Researcher: The target is sirohydrochlorin cobaltochelatase from Planctomycetota, possibly a single domain of it, and the binder is an antibody Fv.

Target sequence: MSAAILLIAHGSRRPAANQDLVQLAVMLRPKVPGKIVEVAYLELAEPTIPEGLEKCRQSGAREIDMLPWFLSAGSHVTDDLSRFRDQFASEHPGLTVTLRPPVGLHPLMTDILLARLGERL

Starting binder: VH: QVQLVQSGAEVKKPGASVKVSCKAFGYTFTDYGIHWVRQAPGQGLEWVGWIFSNSGFTNYAQKFQGRVTMTRDTSISTAYMELSRLRSDDTAVYYCARKEENQAYWDIWGQGTMVTVSS VL: DIQMTQSPSSVSASVGDRVTIACRASESIRSFLNWYQQRPGKAPQLLIYAAEDLQSGVPSRFSGSGSGTDFTLTINSLQPEDFATYYCQQQFSPTKTFGGGTKLEIK

The two are predicted to dock like this:
Amino acid sequence: MSAAILLIAHGSRRPAANQDLVQLAVMLRPKVPGKIVEVAYLELAEPTIPEGLEKCRQSGAREIDMLPWFLSAGSHVTDDLSRFRDQFASEHPGLTVTLRPPVGLHPLMTDILLARLGERL
Amino acid sequence: QVQLVQSGAEVKKPGASVKVSCKAFGYTFTDYGIHWVRQAPGQGLEWVGWIFSNSGFTNYAQKFQGRVTMTRDTSISTAYMELSRLRSDDTAVYYCARKEENQAYWDIWGQGTMVTVSS
Amino acid sequence: DIQMTQSPSSVSASVGDRVTIACRASESIRSFLNWYQQRPGKAPQLLIYAAEDLQSGVPSRFSGSGSGTDFTLTINSLQPEDFATYYCQQQFSPTKTFGGGTKLEIK
Repeated sequence: MSAAILLIAHGSRRPAANQDLVQLAVMLRPKVPGKIVEVAYLELAEPTIPEGLEKCRQSGAREIDMLPWFLSAGSHVTDDLSRFRDQFASEHPGLTVTLRPPVGLHPLMTDILLARLGERL
Repeated sequence: QVQLVQSGAEVKKPGASVKVSCKAFGYTFTDYGIHWVRQAPGQGLEWVGWIFSNSGFTNYAQKFQGRVTMTRDTSISTAYMELSRLRSDDTAVYYCARKEENQAYWDIWGQGTMVTVSS
Repeated sequence: DIQMTQSPSSVSASVGDRVTIACRASESIRSFLNWYQQRPGKAPQLLIYAAEDLQSGVPSRFSGSGSGTDFTLTINSLQPEDFATYYCQQQFSPTKTFGGGTKLEIK
């Protein structure tokens, strides 16, 4: 059975901002060989979260990890993501859909910050 | 110059099948999806399904599952919708529409294809 | 499937009038709501996407608002070319659905 990762961004009216998530998916795929990696957006861009979940399912995934690419998520965003998880799981008995913590307050974030201190725009 | 040109009107009997074509001009066909929308005479719009021109990935409205097949031929930039086991309430104008990548709307529509199902 | 309910189903109005059309989704579609205009015998044309954003070339007398489940299309100062049928459409779900349409007729 295949496993999938659904990377989720907030979404933006600026296409370049939405492309960052697509590029992150490209960077992630070599690190998770054999997993399906898809993207979705909460707002303003497609695929929507329900569309991304469906694409994972139709690609053969029986386990889907929802992985939010947010620096922080308020309770309303966390509630919305949980609702997407629960609704999709109820529509497809036998699938496992897991909502993972956002990227935000992870110990590795300090390594990223230190690396960025040495870079120029 | 971007346009979608559909095949001509069809008249069919109940139980037959119809295959409507939608040829794309003026853009990179494989970068976009094609959606199919129908409209019965005097009625509203109804989504049938879509195909991503690159991969051939499809999704259909539940009411058409098992009766509709969407395909494409990337060598001639053409999408197809085939509807089988036709019945009189399938009489409609069938539109194809392009969805621009990453946008949540359909920006270019074909001219429509009338499919008439009568005994 | 997400049901989209438009009201009214028809409206009679005069040139220069202000018209408001409502669209309600059976569950939240956030801001993934489009408005299409269809003139008789023609394919639909996009007016508004993402609930409130005007498509290029659409006159500013058209405006959209709403989020979640309740949405509104407003046409200020109707022109003769605005007499058409208007459809809302959700793009949120993998399965797309339209409202039943609102026919705008000359009074």

Where is the site?

Modeller: It centres on the target's loop from L42 to T48, with neighbouring helices and a strand. Structures are computed rather than measured, as is every verdict on whether an edit helps or hurts binding. Numbering runs sequentially along each chain, without an antibody scheme. Binder residues are marked heavy or light; the others are the target's. Each step is compared with the reference, the best design so far.

Researcher: Would light F32->I + light P94->Q make a stronger or a weaker candidate?

Modeller: Weaker, the prediction says. Light F32 rests against L42, E43, L44 and T48, and light P94 against P50, E51 and E54. Losing both rings may spoil that fit, but the variant can't be placed reliably, so its contacts are unknown.

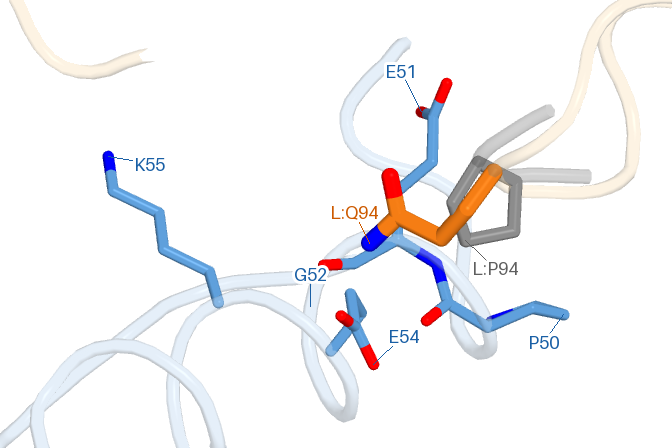
Light P94->Q, overlaid on the reference pose near P50, E51 and E54, with the old side chain gray, the new one orange and target residues blue. In every panel, a dashed line is a polar contact in that particular model; a bond that most other predictions lack is treated as absent in the text.

Researcher: Any binding benefit from heavy F57->W + light F92->N?

Modeller: None; it's a predicted liability. Heavy F57 lies against K55 and Q58. Light F92 covers T48, P50 and F84, with a backbone hydrogen bond to T48. Small, polar asparagine probably suits that largely nonpolar patch less well, though no dependable pose separates the edits.

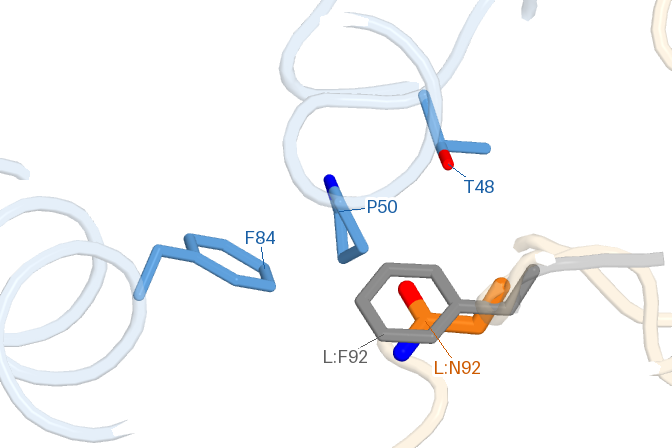
Light F92->N beside T48, P50 and F84.

Researcher: Does heavy F57->M + light S31->I strengthen or weaken the complex?

Modeller: Weakens it, as modelled. A flexible chain replaces the flat ring against K55 and Q58, while light S31 only grazes E43 to begin with. Where the new side chains sit is uncertain, and so is the cause.

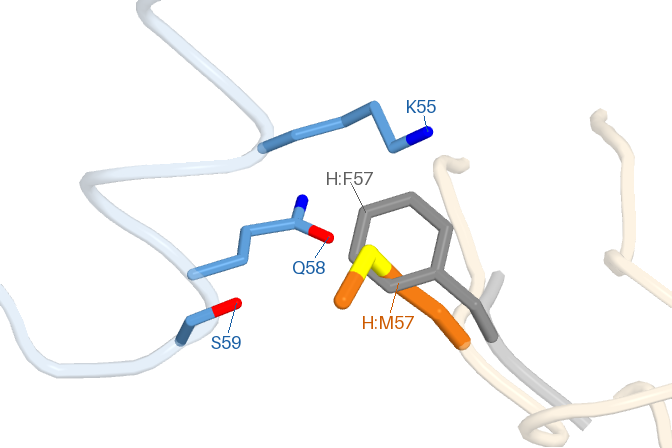
Heavy F57->M beside K55 and Q58.

Researcher: What's heavy N102->F likely to do to binding?

Modeller: Likely enhance it greatly, by prediction. In CDR-H3, the asparagine offers just a backbone-to-backbone hydrogen bond with E46. Phenylalanine keeps that bond and nestles among P15, N18, Q19, V22 and Y41, presumably burying nonpolar surface between helix and strand. This lone edit earns the credit and enters the reference.

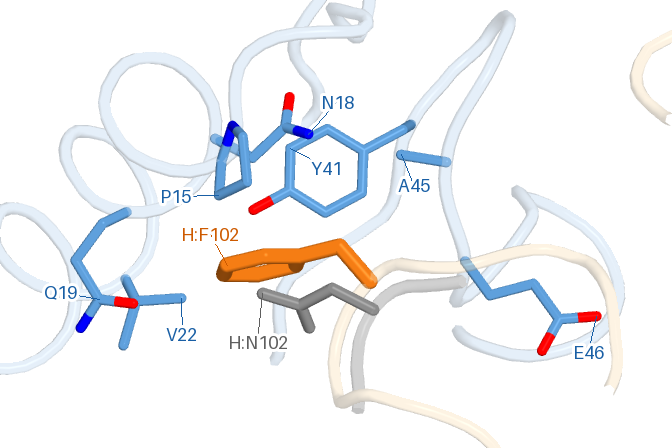
Heavy N102->F among P15, N18, Q19, V22, Y41 and E46.

Researcher: Does heavy F102->W + light F92->W leave affinity intact?

Modeller: No, predicted affinity drops sharply. The phenylalanines occupy the V22 and Y41 patch and the P50 and F84 patch, respectively. Tryptophan may be too bulky for either or both, but there's no trustworthy pose to show it.

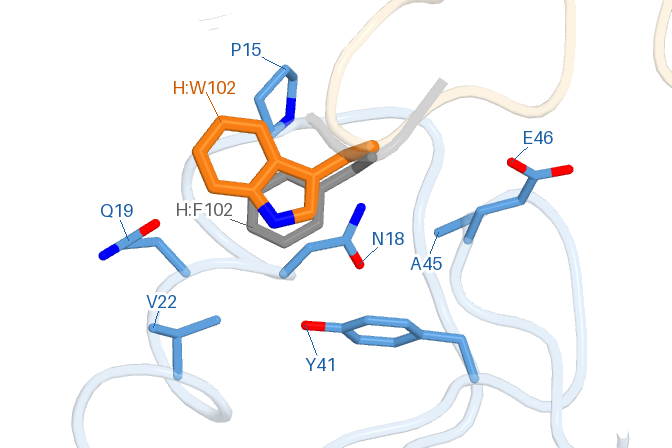
Heavy F102->W near P15, V22 and Y41.

Researcher: Would light F32->H + light P94->Y be a stronger or a weaker candidate?

Modeller: Much weaker, by prediction. Histidine puts a more polar ring where light F32 meets L42, E43 and T48. Tyrosine replaces the compact, rigid proline against P50, E51 and E54. Either could disturb the fit; the variant's placement is unresolved.

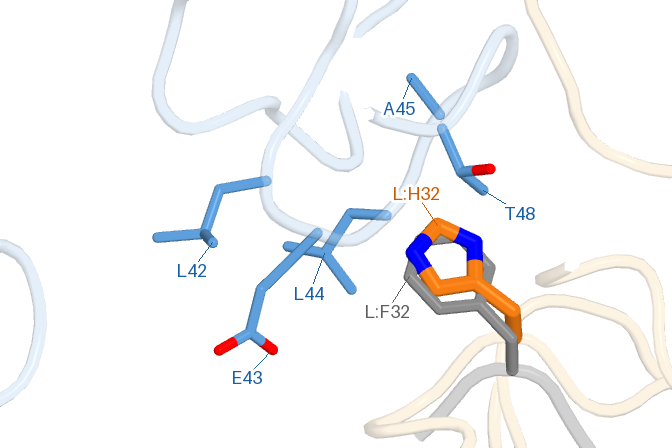
Light F32->H beside L42, E43 and T48.

Researcher: Any benefit from heavy Q103->Y + light F92->R?

Modeller: None; it's a large computed liability. Heavy Q103 hardly reaches E46, whereas light F92 leans on P50 and F84. A charge seems ill suited to that greasy surface, although without a reliable structure I can't clear the tyrosine.

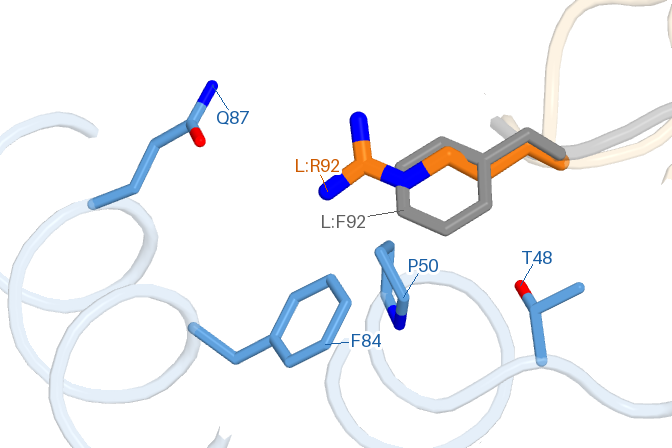
Light F92->R near T48, P50 and F84.

Researcher: Does heavy T58->G + heavy F102->S strengthen or weaken the complex?

Modeller: It's predicted to weaken it severely. Heavy position 58 only brushes Q58 either way. Serine retains the backbone bond to E46 but gives up all the ring's packing, probably the main cost, since asparagine there also fares poorly. Elsewhere, light E52 gains a salt bridge with R13, and heavy N59 loses a hydrogen bond to Q58.

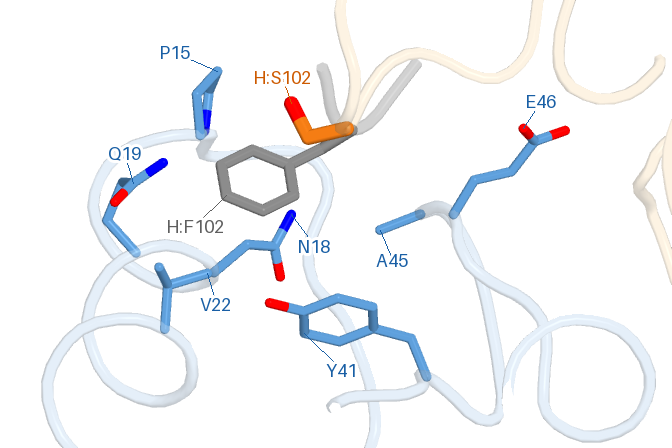
Heavy F102->S near P15, V22, Y41 and E46.

Researcher: What's light Q91->N + light K96->Y likely to do?

Modeller: Diminish modelled binding considerably. In CDR-L3, light Q91 touches and hydrogen-bonds to E46, and light K96 forms salt bridges with E46 and E51. The new contacts are unknown, but a shorter amide and a lost positive charge plausibly leave those acids poorly partnered.

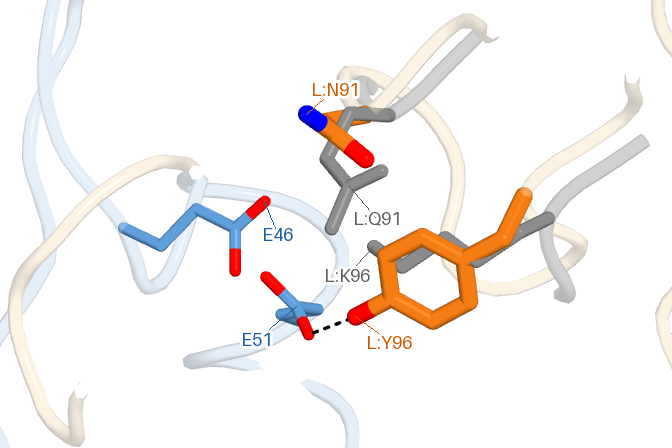
Light Q91->N + light K96->Y beside E46 and E51.

Researcher: Does light D53->S + light P94->L leave affinity intact?

Modeller: No, computed affinity falls steeply. Serine reduces the salt bridge with R13 to a hydrogen bond. Leucine still meets E51 and E54 but misses P50, and heavy N59 loses its bond to Q58. Charge pairing and shape may both matter.

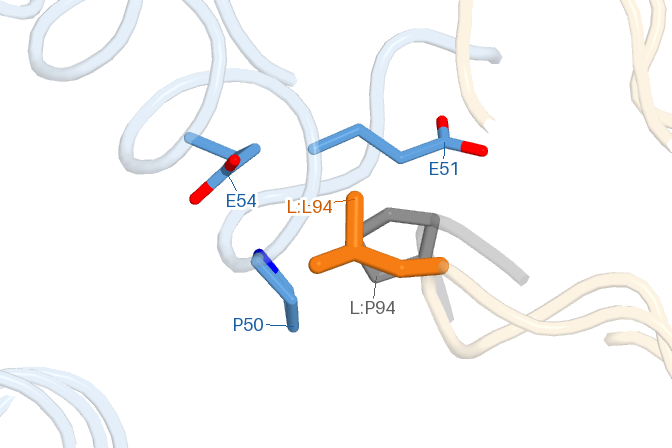
Light P94->L beside P50, E51 and E54.

Researcher: Would heavy S55->D + heavy A104->L be a stronger or a weaker candidate?

Modeller: Stronger, the prediction suggests. Heavy S55, in CDR-H2, has no steady partner, while aspartate forms a salt bridge with K55. Heavy A104 touches E46; the longer leucine reaches nonpolar L44 and A45. Together these apparently outweigh losing heavy N59's bond to Q58 and light F32's contact with L42. Both edits join the reference, their separate shares unknown.

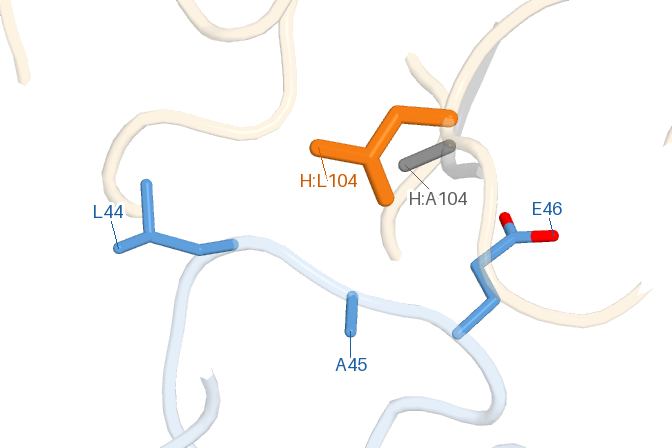
Heavy A104->L beside L44, A45 and E46.

Researcher: Any benefit from light R30->L + light F92->Q?

Modeller: None; this step is expected to hurt binding. Light R30 touches L42 and pairs with acidic E43 and D80, all of which leucine trades for contact with F84. Glutamine preserves light F92's contacts with T48, P50 and F84, so the missing salt bridges are the likelier cause. Light F32 also regains L42, while light Q91 stops packing against E46.

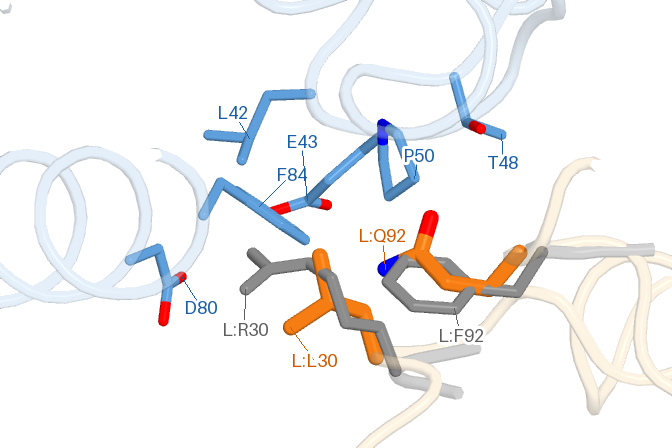
Light R30->L + light F92->Q near E43, P50, D80 and F84.

Researcher: Does heavy F57->Y + heavy E101->F strengthen or weaken the complex?

Modeller: Strengthens it, as computed. Tyrosine keeps a ring against K55 and Q58 and adds a hydrogen bond to K55's backbone. Heavy E101 merely skims Q19 and V22, whereas phenylalanine settles onto hydrophobic V39 and P47. Light F32 recovers L42 too. Either edit may drive the gain, and both are carried forward.

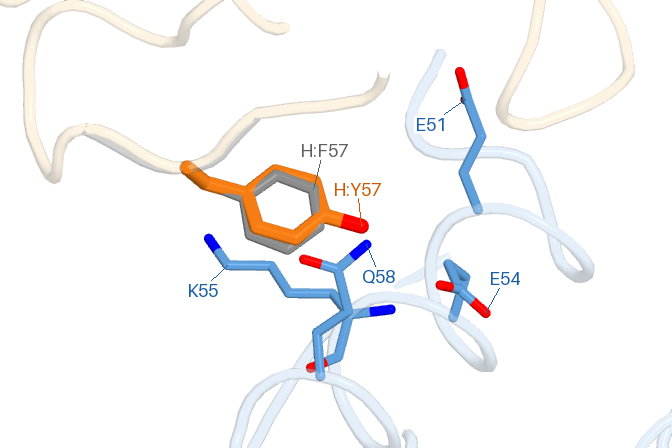
Heavy F57->Y beside K55 and Q58.

Researcher: What's heavy D55->G + heavy F102->W likely to do?

Modeller: Greatly diminish predicted binding. Glycine forfeits the K55 salt bridge. Tryptophan keeps N18, Q19, Y41 and the E46 backbone bond, adding contact with A45 and a hydrogen bond to Y41, but it loses P15 and V22. Heavy K99 also stops packing against E46. The bigger ring may fit less well, though neither step containing it isolates it.

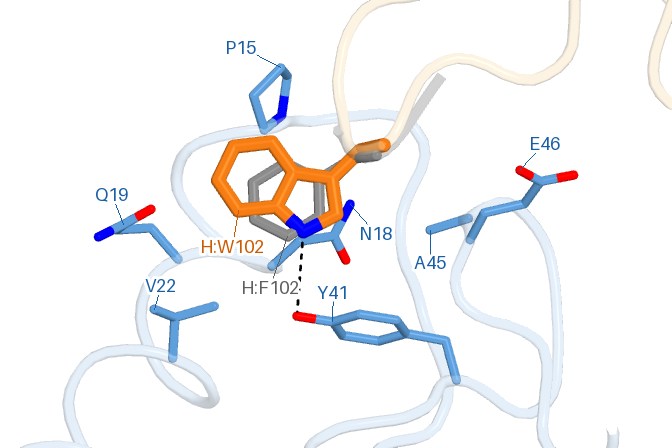
Heavy F102->W among P15, N18, Q19, V22, Y41 and A45.

Researcher: Which design ranks highest overall?

Modeller: The one carrying heavy S55->D + heavy F57->Y + heavy E101->F + heavy N102->F + heavy A104->L, with the light chain unchanged. It's predicted to bind far better than the start, through a confidently modelled interface.

Its sequence: VH: QVQLVQSGAEVKKPGASVKVSCKAFGYTFTDYGIHWVRQAPGQGLEWVGWIFSNDGYTNYAQKFQGRVTMTRDTSISTAYMELSRLRSDDTAVYYCARKEFFQLYWDIWGQGTMVTVSS VL: DIQMTQSPSSVSASVGDRVTIACRASESIRSFLNWYQQRPGKAPQLLIYAAEDLQSGVPSRFSGSGSGTDFTLTINSLQPEDFATYYCQQQFSPTKTFGGGTKLEIK

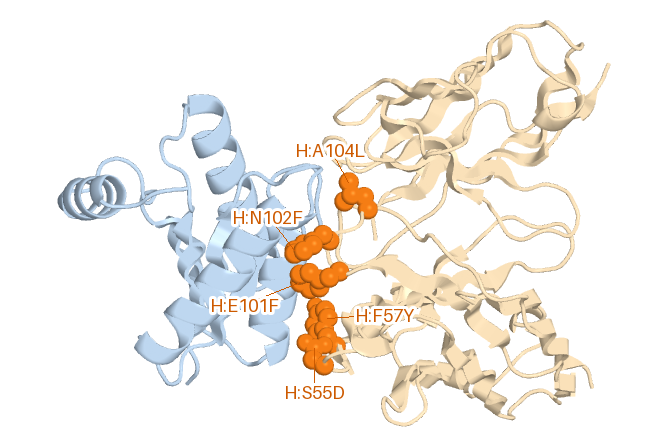
The whole final complex, target pale blue and binder pale orange, with side chains that differ from the start as orange spheres.

Researcher: What does this target want from a binder?

Modeller: The predictions favor hydrophobic packing around the central loop, plus partners for the target's charges. The clearest case is phenylalanine at heavy 102, against P15, V22 and Y41. Paired edits support phenylalanine at heavy 101 over V39 and P47, leucine at heavy 104 along L44 and A45, and aspartate at heavy 55 with tyrosine at heavy 57 around K55.

They also favor keeping the rings of light F32, light F92 and light P94, along with the polar network: light R30 with E43 and D80, light D53 with R13, light K96 with E46 and E51, and light Q91 and heavy K99 with E46. They disfavor small polar residues or tryptophan at heavy 102, replacing those light-chain rings, and removing the charges that form salt bridges, though most of these warnings rest on paired edits.